The target is a DUF2513 domain-containing protein from Salibacterium, or possibly one domain of it, and the binder is a nanobody.

Target sequence: MNRELTRELLLLVDAVADGLLSFDLTEVTQIYLPDEDSATIDVHIDRIAESGLLQMKHDRVVGLSSAGREFLS

Starting nanobody, numbered sequentially along the chain: QVQLVESGGGLVRPGGSLRLSCAASGSISNALIAGWYRQAPGKQRELVARIDIGGSTAYADSVKGRFTISRDNAKNAVYLQMNSLKPEDTAVYYCNALYKLGTLQKYWGQGTQVTVSS

Predicted starting complex, target first:
């Protein structure tokens, strides 16, 4: 697991979630991390979601879970 | 490494205006996402306004229509125009910015006091 990329994705989620209801994290990474390899990003997004680090509504991200916040601390 | 320095805070009467500035130094890149947060005594820090590199903004409901966030990329600066100030806007205001400097890095300023009082 690339811990630094995981940290970066969680920081991005935290920054974007303020003031938003929900969003598609793949789209957000295309906007803010355009130079990162998309296949690598997609694998990490899946891992982060499967590990319970994101708070989700339906199939969209609304923020970090408590576990996601703990990862950043 | 980036340093964020807030300015423009002060004492103002209700209905008045202030303009906060957040100047960044030490980096040649512009913030991907920058924002203003505030913390009043005894309360948790809350988002006031956010602006991204493309100019998209978001505001807390309590400040919509009164506050405007903007950025000047040439100066690496972010601004908060605060109009129609109310006593409940009294707080320490912090700027915050997310940069891609190799990796994503997040910075906070030290804060500037805004006091709205008769």
């Amino acid at each position: 697991m690339n811990r630094e990329l995981t940290r970066e994705l969680l920081l991005l989620v935290d920054a974007v979630a303020d003031g938003l209801l929900s969003f598609d994290l793949t789209e957000v990474t295309q906007i803010y991390l355009p130079d990162e390899d998309s296949a690598t990003i997609d694998v990490h997004i899946d891992r982060i979601a499967e590990s319970g680090l994101l708070q989700m509504k339906h199939d969209r991200v609304v923020g970090l879970s408590s576990a996601g916040r703990e990862f950043l601390s | 490494q980036v340093q964020l320095v807030e300015s423009g805070g002060g004492l103002v009467r209700p209905g008045g205006s202030l303009r906060l500035s957040c100047a960044a130094s030490g980096s040649i890149s512009n913030a991907l996402i920058a924002g203003w947060y505030r913390q009043a005594p005894g309360k948790q820090r809350e988002l006031v306004a956010r602006i991204d590199i493309g100019g998209s903004t978001a505001y807390a409901d309590s400040v919509k229509g009164r506050f405007t966030i903007s950025r000047d990329n040439a100066k690496n600066a972010v601004y908060l125009q605060m109009n129609s100030l109310k006593p409940e806007d009294t707080a320490v205001y912090y700027c915050n910015a997310l940069y891609k400097l190799g990796t994503l890095q997040k910075y906070w300023g030290q804060g500037t006091q805004v006091t709205v009082s008769s």

The site is mostly helical. Target residues L11, L12, A15, V16, Y32 and L33 offer a hydrophobic surface, alongside the acidic E4, E8, D14, D18 and E36 and the basic R7. The starting nanobody meets it with all three binding loops, CDR1 to CDR3, and part of its framework. All structures and outcomes here come from computation, not experiment.

## Mutant 1

Q: Is my colleague right that R50K with K106R is predicted to bind more poorly than the starting design?

A: No, predicted binding is stronger, and this becomes the running best. In CDR2, K50 keeps the hydrogen bond to the target's V16 backbone but gives up the bond to A15 and the packing against V16. In CDR3, R106 retains the salt bridge to target D14 and extends its packing from L11 to D14 and A15. Arginine's broader tip may help offset binder D52 losing its hydrogen bond to target Y32, though neither edit is tested alone.

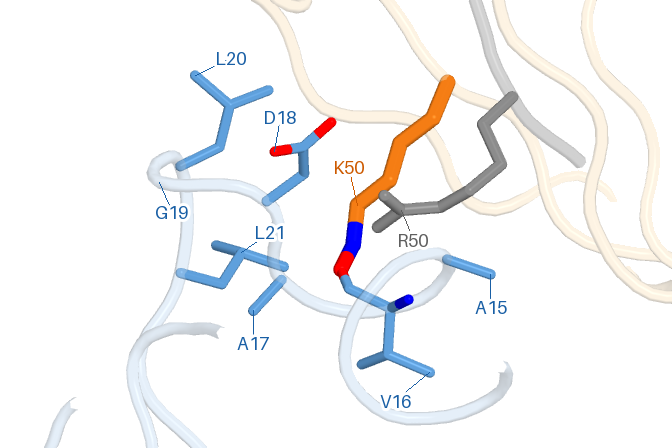
R50K beside target A15, V16 and D18, with the old side chain gray, the new one orange and the target's residues blue. Dashes in these pictures mark polar contacts in a single prediction; the text follows the consensus of the predictions, so the two can differ.

## Mutant 2

Q: Do D52L, K100R and R106V make the binder stick better in the model?

A: No, predicted binding is far worse, and no reliable pose emerges. Binder D52 and K100 only graze the target in the running best, whereas R106 pairs with target D14. Valine cannot make that salt bridge, which may be part of the cost.

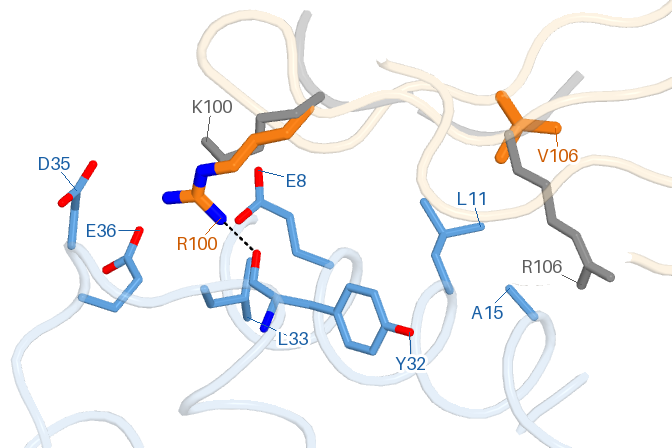
K100R and R106V near target E8, L11, A15 and L33.

## Mutant 3

Q: Is D52Y with L98V predicted to strengthen or weaken binding?

A: It is predicted to weaken it greatly, leaving the binder's placement uncertain. In CDR3, L98 rests against target A15, which the shorter valine may not reach. Tyrosine also adds bulk in CDR2 beside target Y32, so either edit could be responsible.

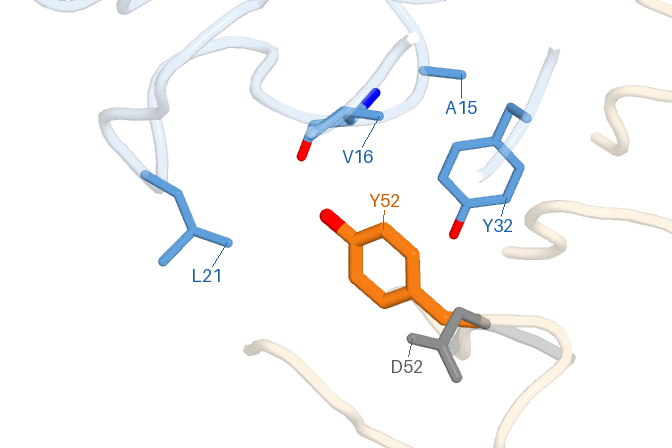
D52Y laid onto the earlier pose, near target V16 and Y32.

## Mutant 4

Q: What happens to binding with L32D, T103I and L104I?

A: It is expected to fall sharply, and no dependable complex is found. Aspartate puts a charge where CDR1's L32 lies against target Y32, while isoleucine removes the hydroxyl of T103, a residue that hydrogen-bonds to target E4. L104I reshapes a contact with target E8, L12 and L33, but its share cannot be separated.

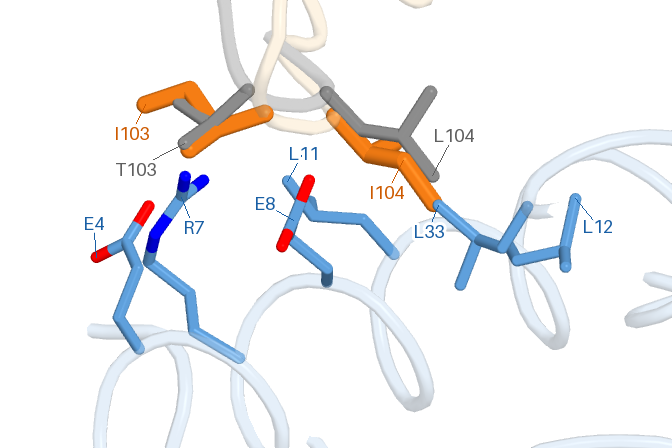
L104I and T103I laid onto the earlier pose, near target E4, E8 and L33.

## Mutant 5

Q: My colleague expects Y59I, K100G and L104Q to bind more poorly than the running best. Does the prediction agree?

A: Yes, by a wide margin, and the pose is unresolved. Binder Y59 and K100 make only glancing contacts, but L104 sits against target L12 and L33. Polar glutamine probably suits those leucines poorly, and glycine may loosen CDR3.

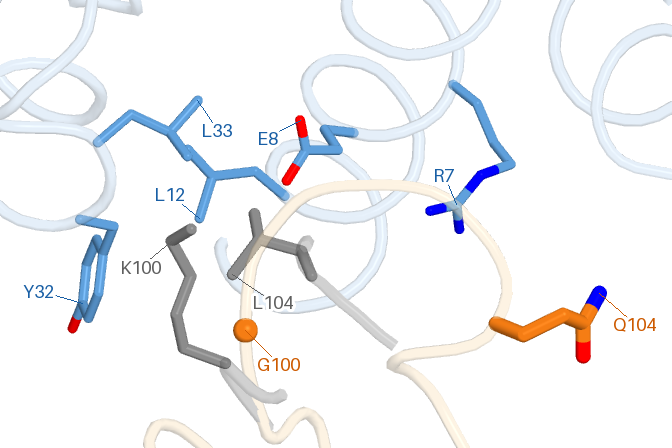
L104Q and K100G laid onto the earlier pose, near target E8, L12 and L33.

## Mutant 6

Q: Would A58W, Y59K and L104Y improve modelled binding?

A: No, it becomes much worse, with no convincing pose. In CDR2, A58 and Y59 only brush target L20, and tryptophan adds considerable bulk there. Tyrosine at binder position 104 may be too large or polar for the space beside target L12 and L33.

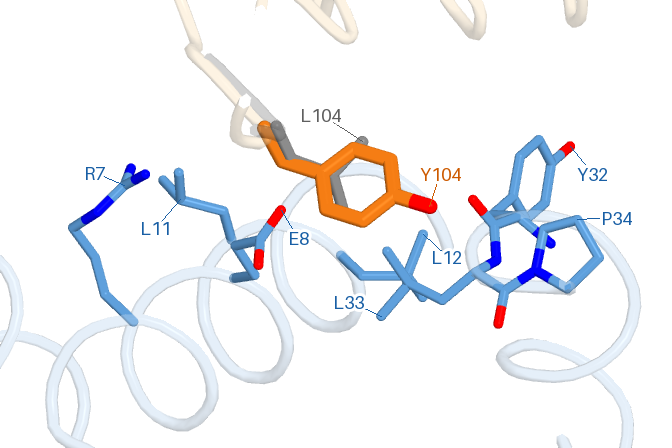
L104Y laid onto the earlier pose, near target L11, L12 and L33.

## Mutant 7

Q: Are I33R, L98E and L104H predicted to strengthen or weaken binding?

A: They are predicted to weaken it severely, and the binder cannot be placed reliably. CDR1's I33 covers target A15, V16 and Y32, while binder L98 and L104 meet the same hydrophobic surface. Burying charged or polar groups there probably sheds water without supplying suitable partners.

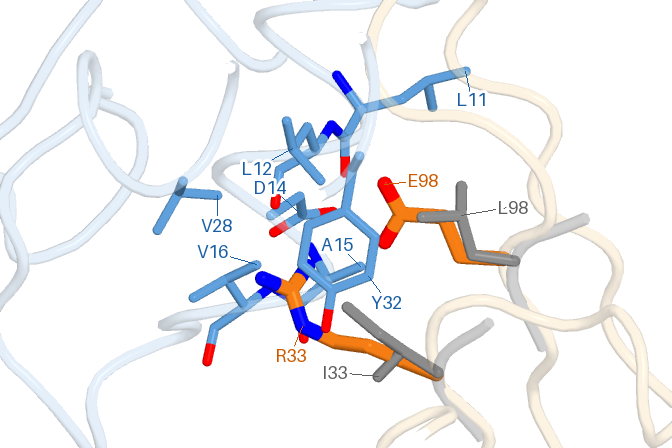
I33R and L98E laid onto the earlier pose, near target A15, V16 and Y32.

## Mutant 8

Q: What happens to binding with L32I and L104F?

A: Predicted binding drops steeply. Binder I32 still touches target Y32, and F104 keeps leucine's contacts while adding target L11. Elsewhere, binder A58 gains contact with target L21, and T103 loses its hydrogen bond to target E4. These modest shifts do not explain so large a drop.

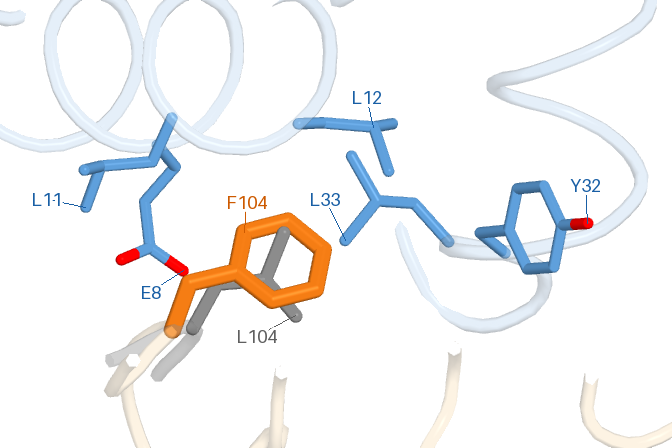
L104F among target E8, L11, L12 and L33.

## Mutant 9

Q: Is it true, as my colleague thinks, that I33V with Y59R lowers predicted binding?

A: Yes, greatly, and no trustworthy pose remains. Valine trims a carbon from the CDR1 side chain covering target A15, V16 and Y32, possibly leaving a gap. Arginine also brings a charge into CDR2 near target L20.

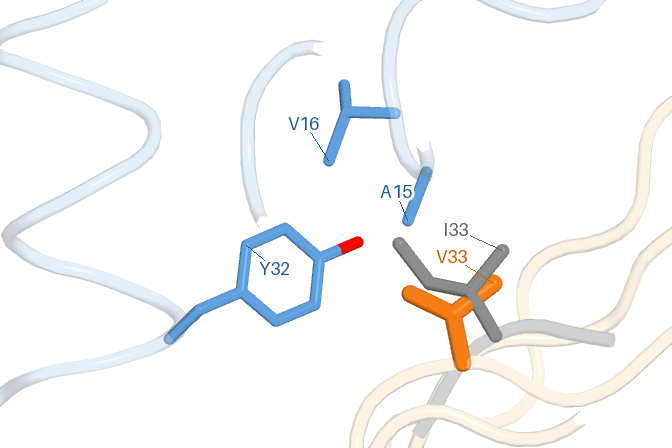
I33V beside target A15, V16 and Y32.

## Mutant 10

Q: Do L104F and Q105F help the binder stick in the model?

A: No, computed binding is far worse, without a settled pose. Binder Q105 only skims target E4, so it has little contact to lose. Every mutant with a ring at binder position 104 has fared badly, which suggests a shape constraint, although each carries other edits.

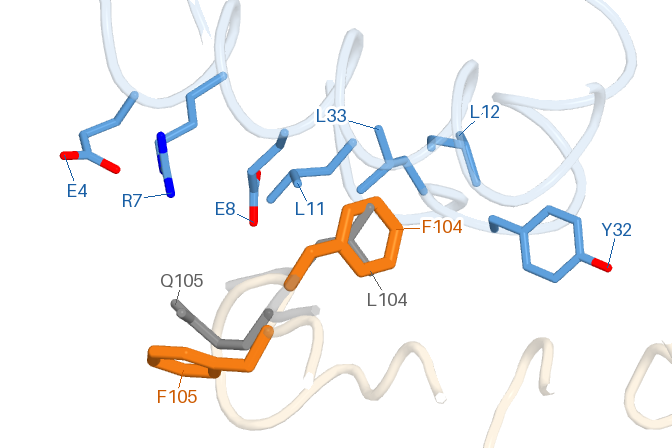
L104F and Q105F near target E4, R7, E8 and L33.

## Mutant 11

Q: Is L104I with Q105N predicted to strengthen or weaken binding?

A: It is predicted to strengthen it, and both edits join the running best. I104 keeps its contacts with target E8 and L33, trades L12 for L11, and adds a backbone hydrogen bond to R7. N105 swaps a faint contact with target E4 for a hydrogen bond to R7. Binder D52 regains its bond to target Y32 and binder L98 reaches target L11, while T103 lets go of target E4. The new branching and shorter amide may seat CDR3 better. Since L104I works here, its companions probably caused the loss in mutant 4.

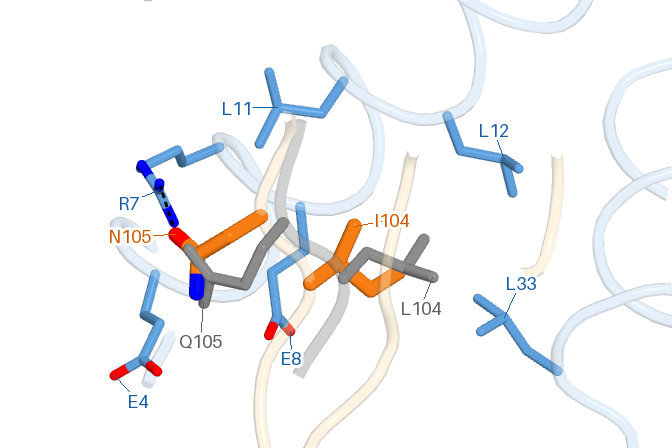
L104I and Q105N beside target R7, E8, L11 and L33.

## Mutant 12

Q: What happens to binding with I28L, G54L and T103R?

A: It is expected to rise, and all three edits are carried forward. In CDR3, T103 leans on target E8, whereas R103 lies against E4 and forms a salt bridge with it. That charge pairing is the likeliest contributor, though it is not isolated. Binder position 28 makes no lasting contact either way, and L54 only grazes target I31.

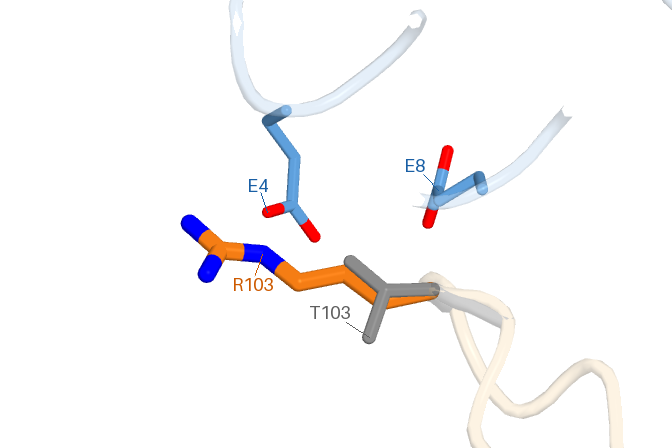
T103R beside target E4 and E8.

## Mutant 13

Q: My colleague thinks K50F with R106P should bind more poorly than the running best. Is that the prediction?

A: Yes, far more poorly, with no reliable placement. Binder K50 now hydrogen-bonds to the target backbone at A15, V16 and D18, and R106 forms salt bridges with target D14 and D18. Neither replacement side chain can make those bonds, and proline may also distort CDR3.

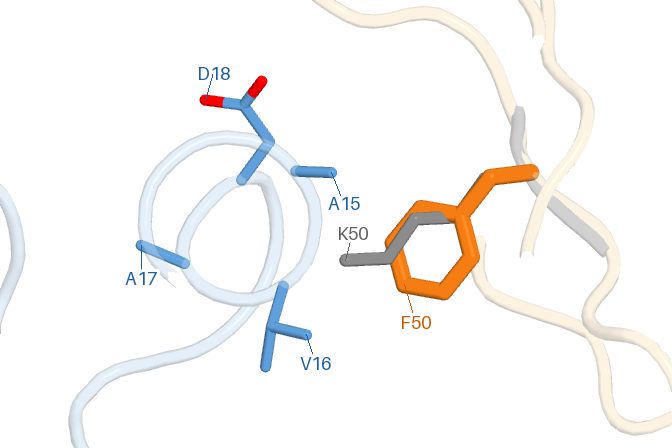
K50F laid onto the earlier pose, near target A15, V16 and D18.

## Mutant 14

Q: Do I33V, I104V and N105Q improve modelled binding?

A: No, they make it much worse. Binder V33 keeps target Y32 but loses A15 and V16. V104 keeps its backbone bonds but loses target L33, and Q105 no longer hydrogen-bonds to target R7. Binder L54 settles against target I31, apparently too little to make up for the thinner packing and lost bond.

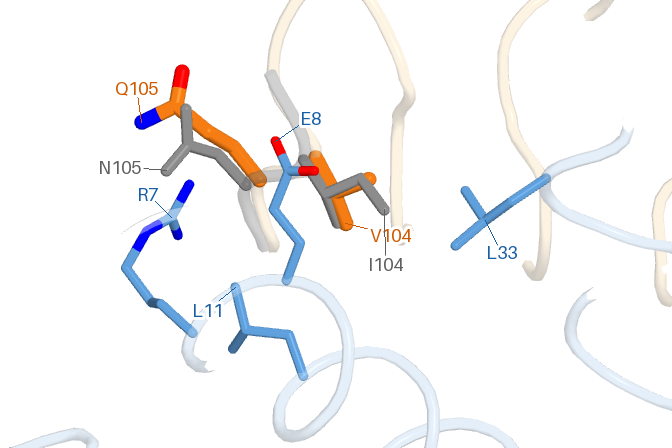
I104V and N105Q near target R7, E8, L11 and L33.

## Mutant 15

Q: Is I33L with I53L predicted to strengthen or weaken binding?

A: It is predicted to weaken it. Leucine at binder position 33 holds target A15 and V16 but loses Y32, while CDR2 position 53 touches that tyrosine either way. Isoleucine's shape at 33 may be what spans the whole patch.

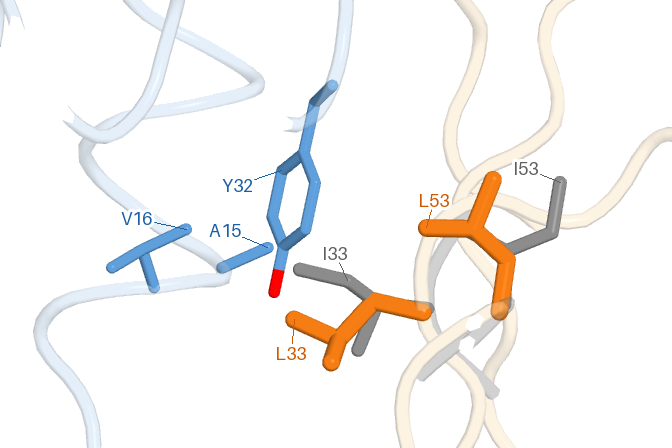
I33L and I53L beside target A15, V16 and Y32.

## Mutant 16

Q: What happens to binding with K50N and I104R?

A: It is predicted to fall a long way, and the pose becomes uncertain. Asparagine may be too short for lysine's bonds to the target backbone. Arginine puts a long, charged side chain where I104 meets the target's hydrophobic L11 and L33, near its positive R7.

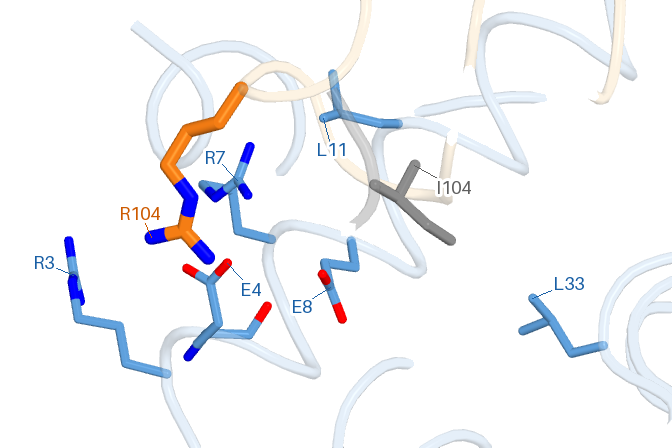
I104R laid onto the earlier pose, near target R7, E8, L11 and L33.

## What the target wants

The overall best is mutant 12, which carries I28L, R50K, G54L, T103R, L104I, Q105N and K106R. It is predicted to bind far better than the start, with a confidently modelled interface.

Final sequence: QVQLVESGGGLVRPGGSLRLSCAASGSLSNALIAGWYRQAPGKQRELVAKIDILGSTAYADSVKGRFTISRDNAKNAVYLQMNSLKPEDTAVYYCNALYKLGRINRYWGQGTQVTVSS

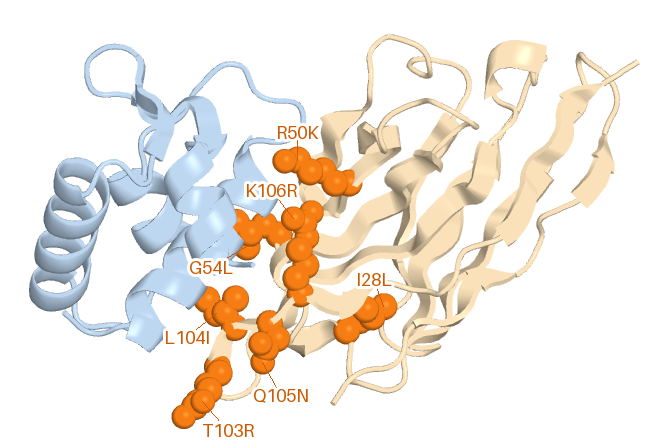
The final complex, with the target pale blue, the binder pale orange and side chains that differ from the start as orange spheres.

The predictions favor closely fitting aliphatic side chains on the hydrophobic surface: binder I33 against target A15, V16 and Y32, binder L98 against target L11, L12 and A15, and binder I104 against target L11 and L33. Binder L32, D52 and I53 surround target Y32.

They also favor positive charges facing the target's acids, pairing binder K100 with E36, R103 with E4, and R106 with D14 and D18. Hydrogen bonds complete the fit, from binder K50 to the target backbone, framework Y37 to target D18, N105 to target R7, and the I104 backbone to target R7 and E8.

The predictions disfavor mutants that shrink or charge binder positions 33, 98 or 104, put a ring at 104, or remove the positive charge at 50 or 106. Because edits always come in groups, these single-position preferences remain inferences.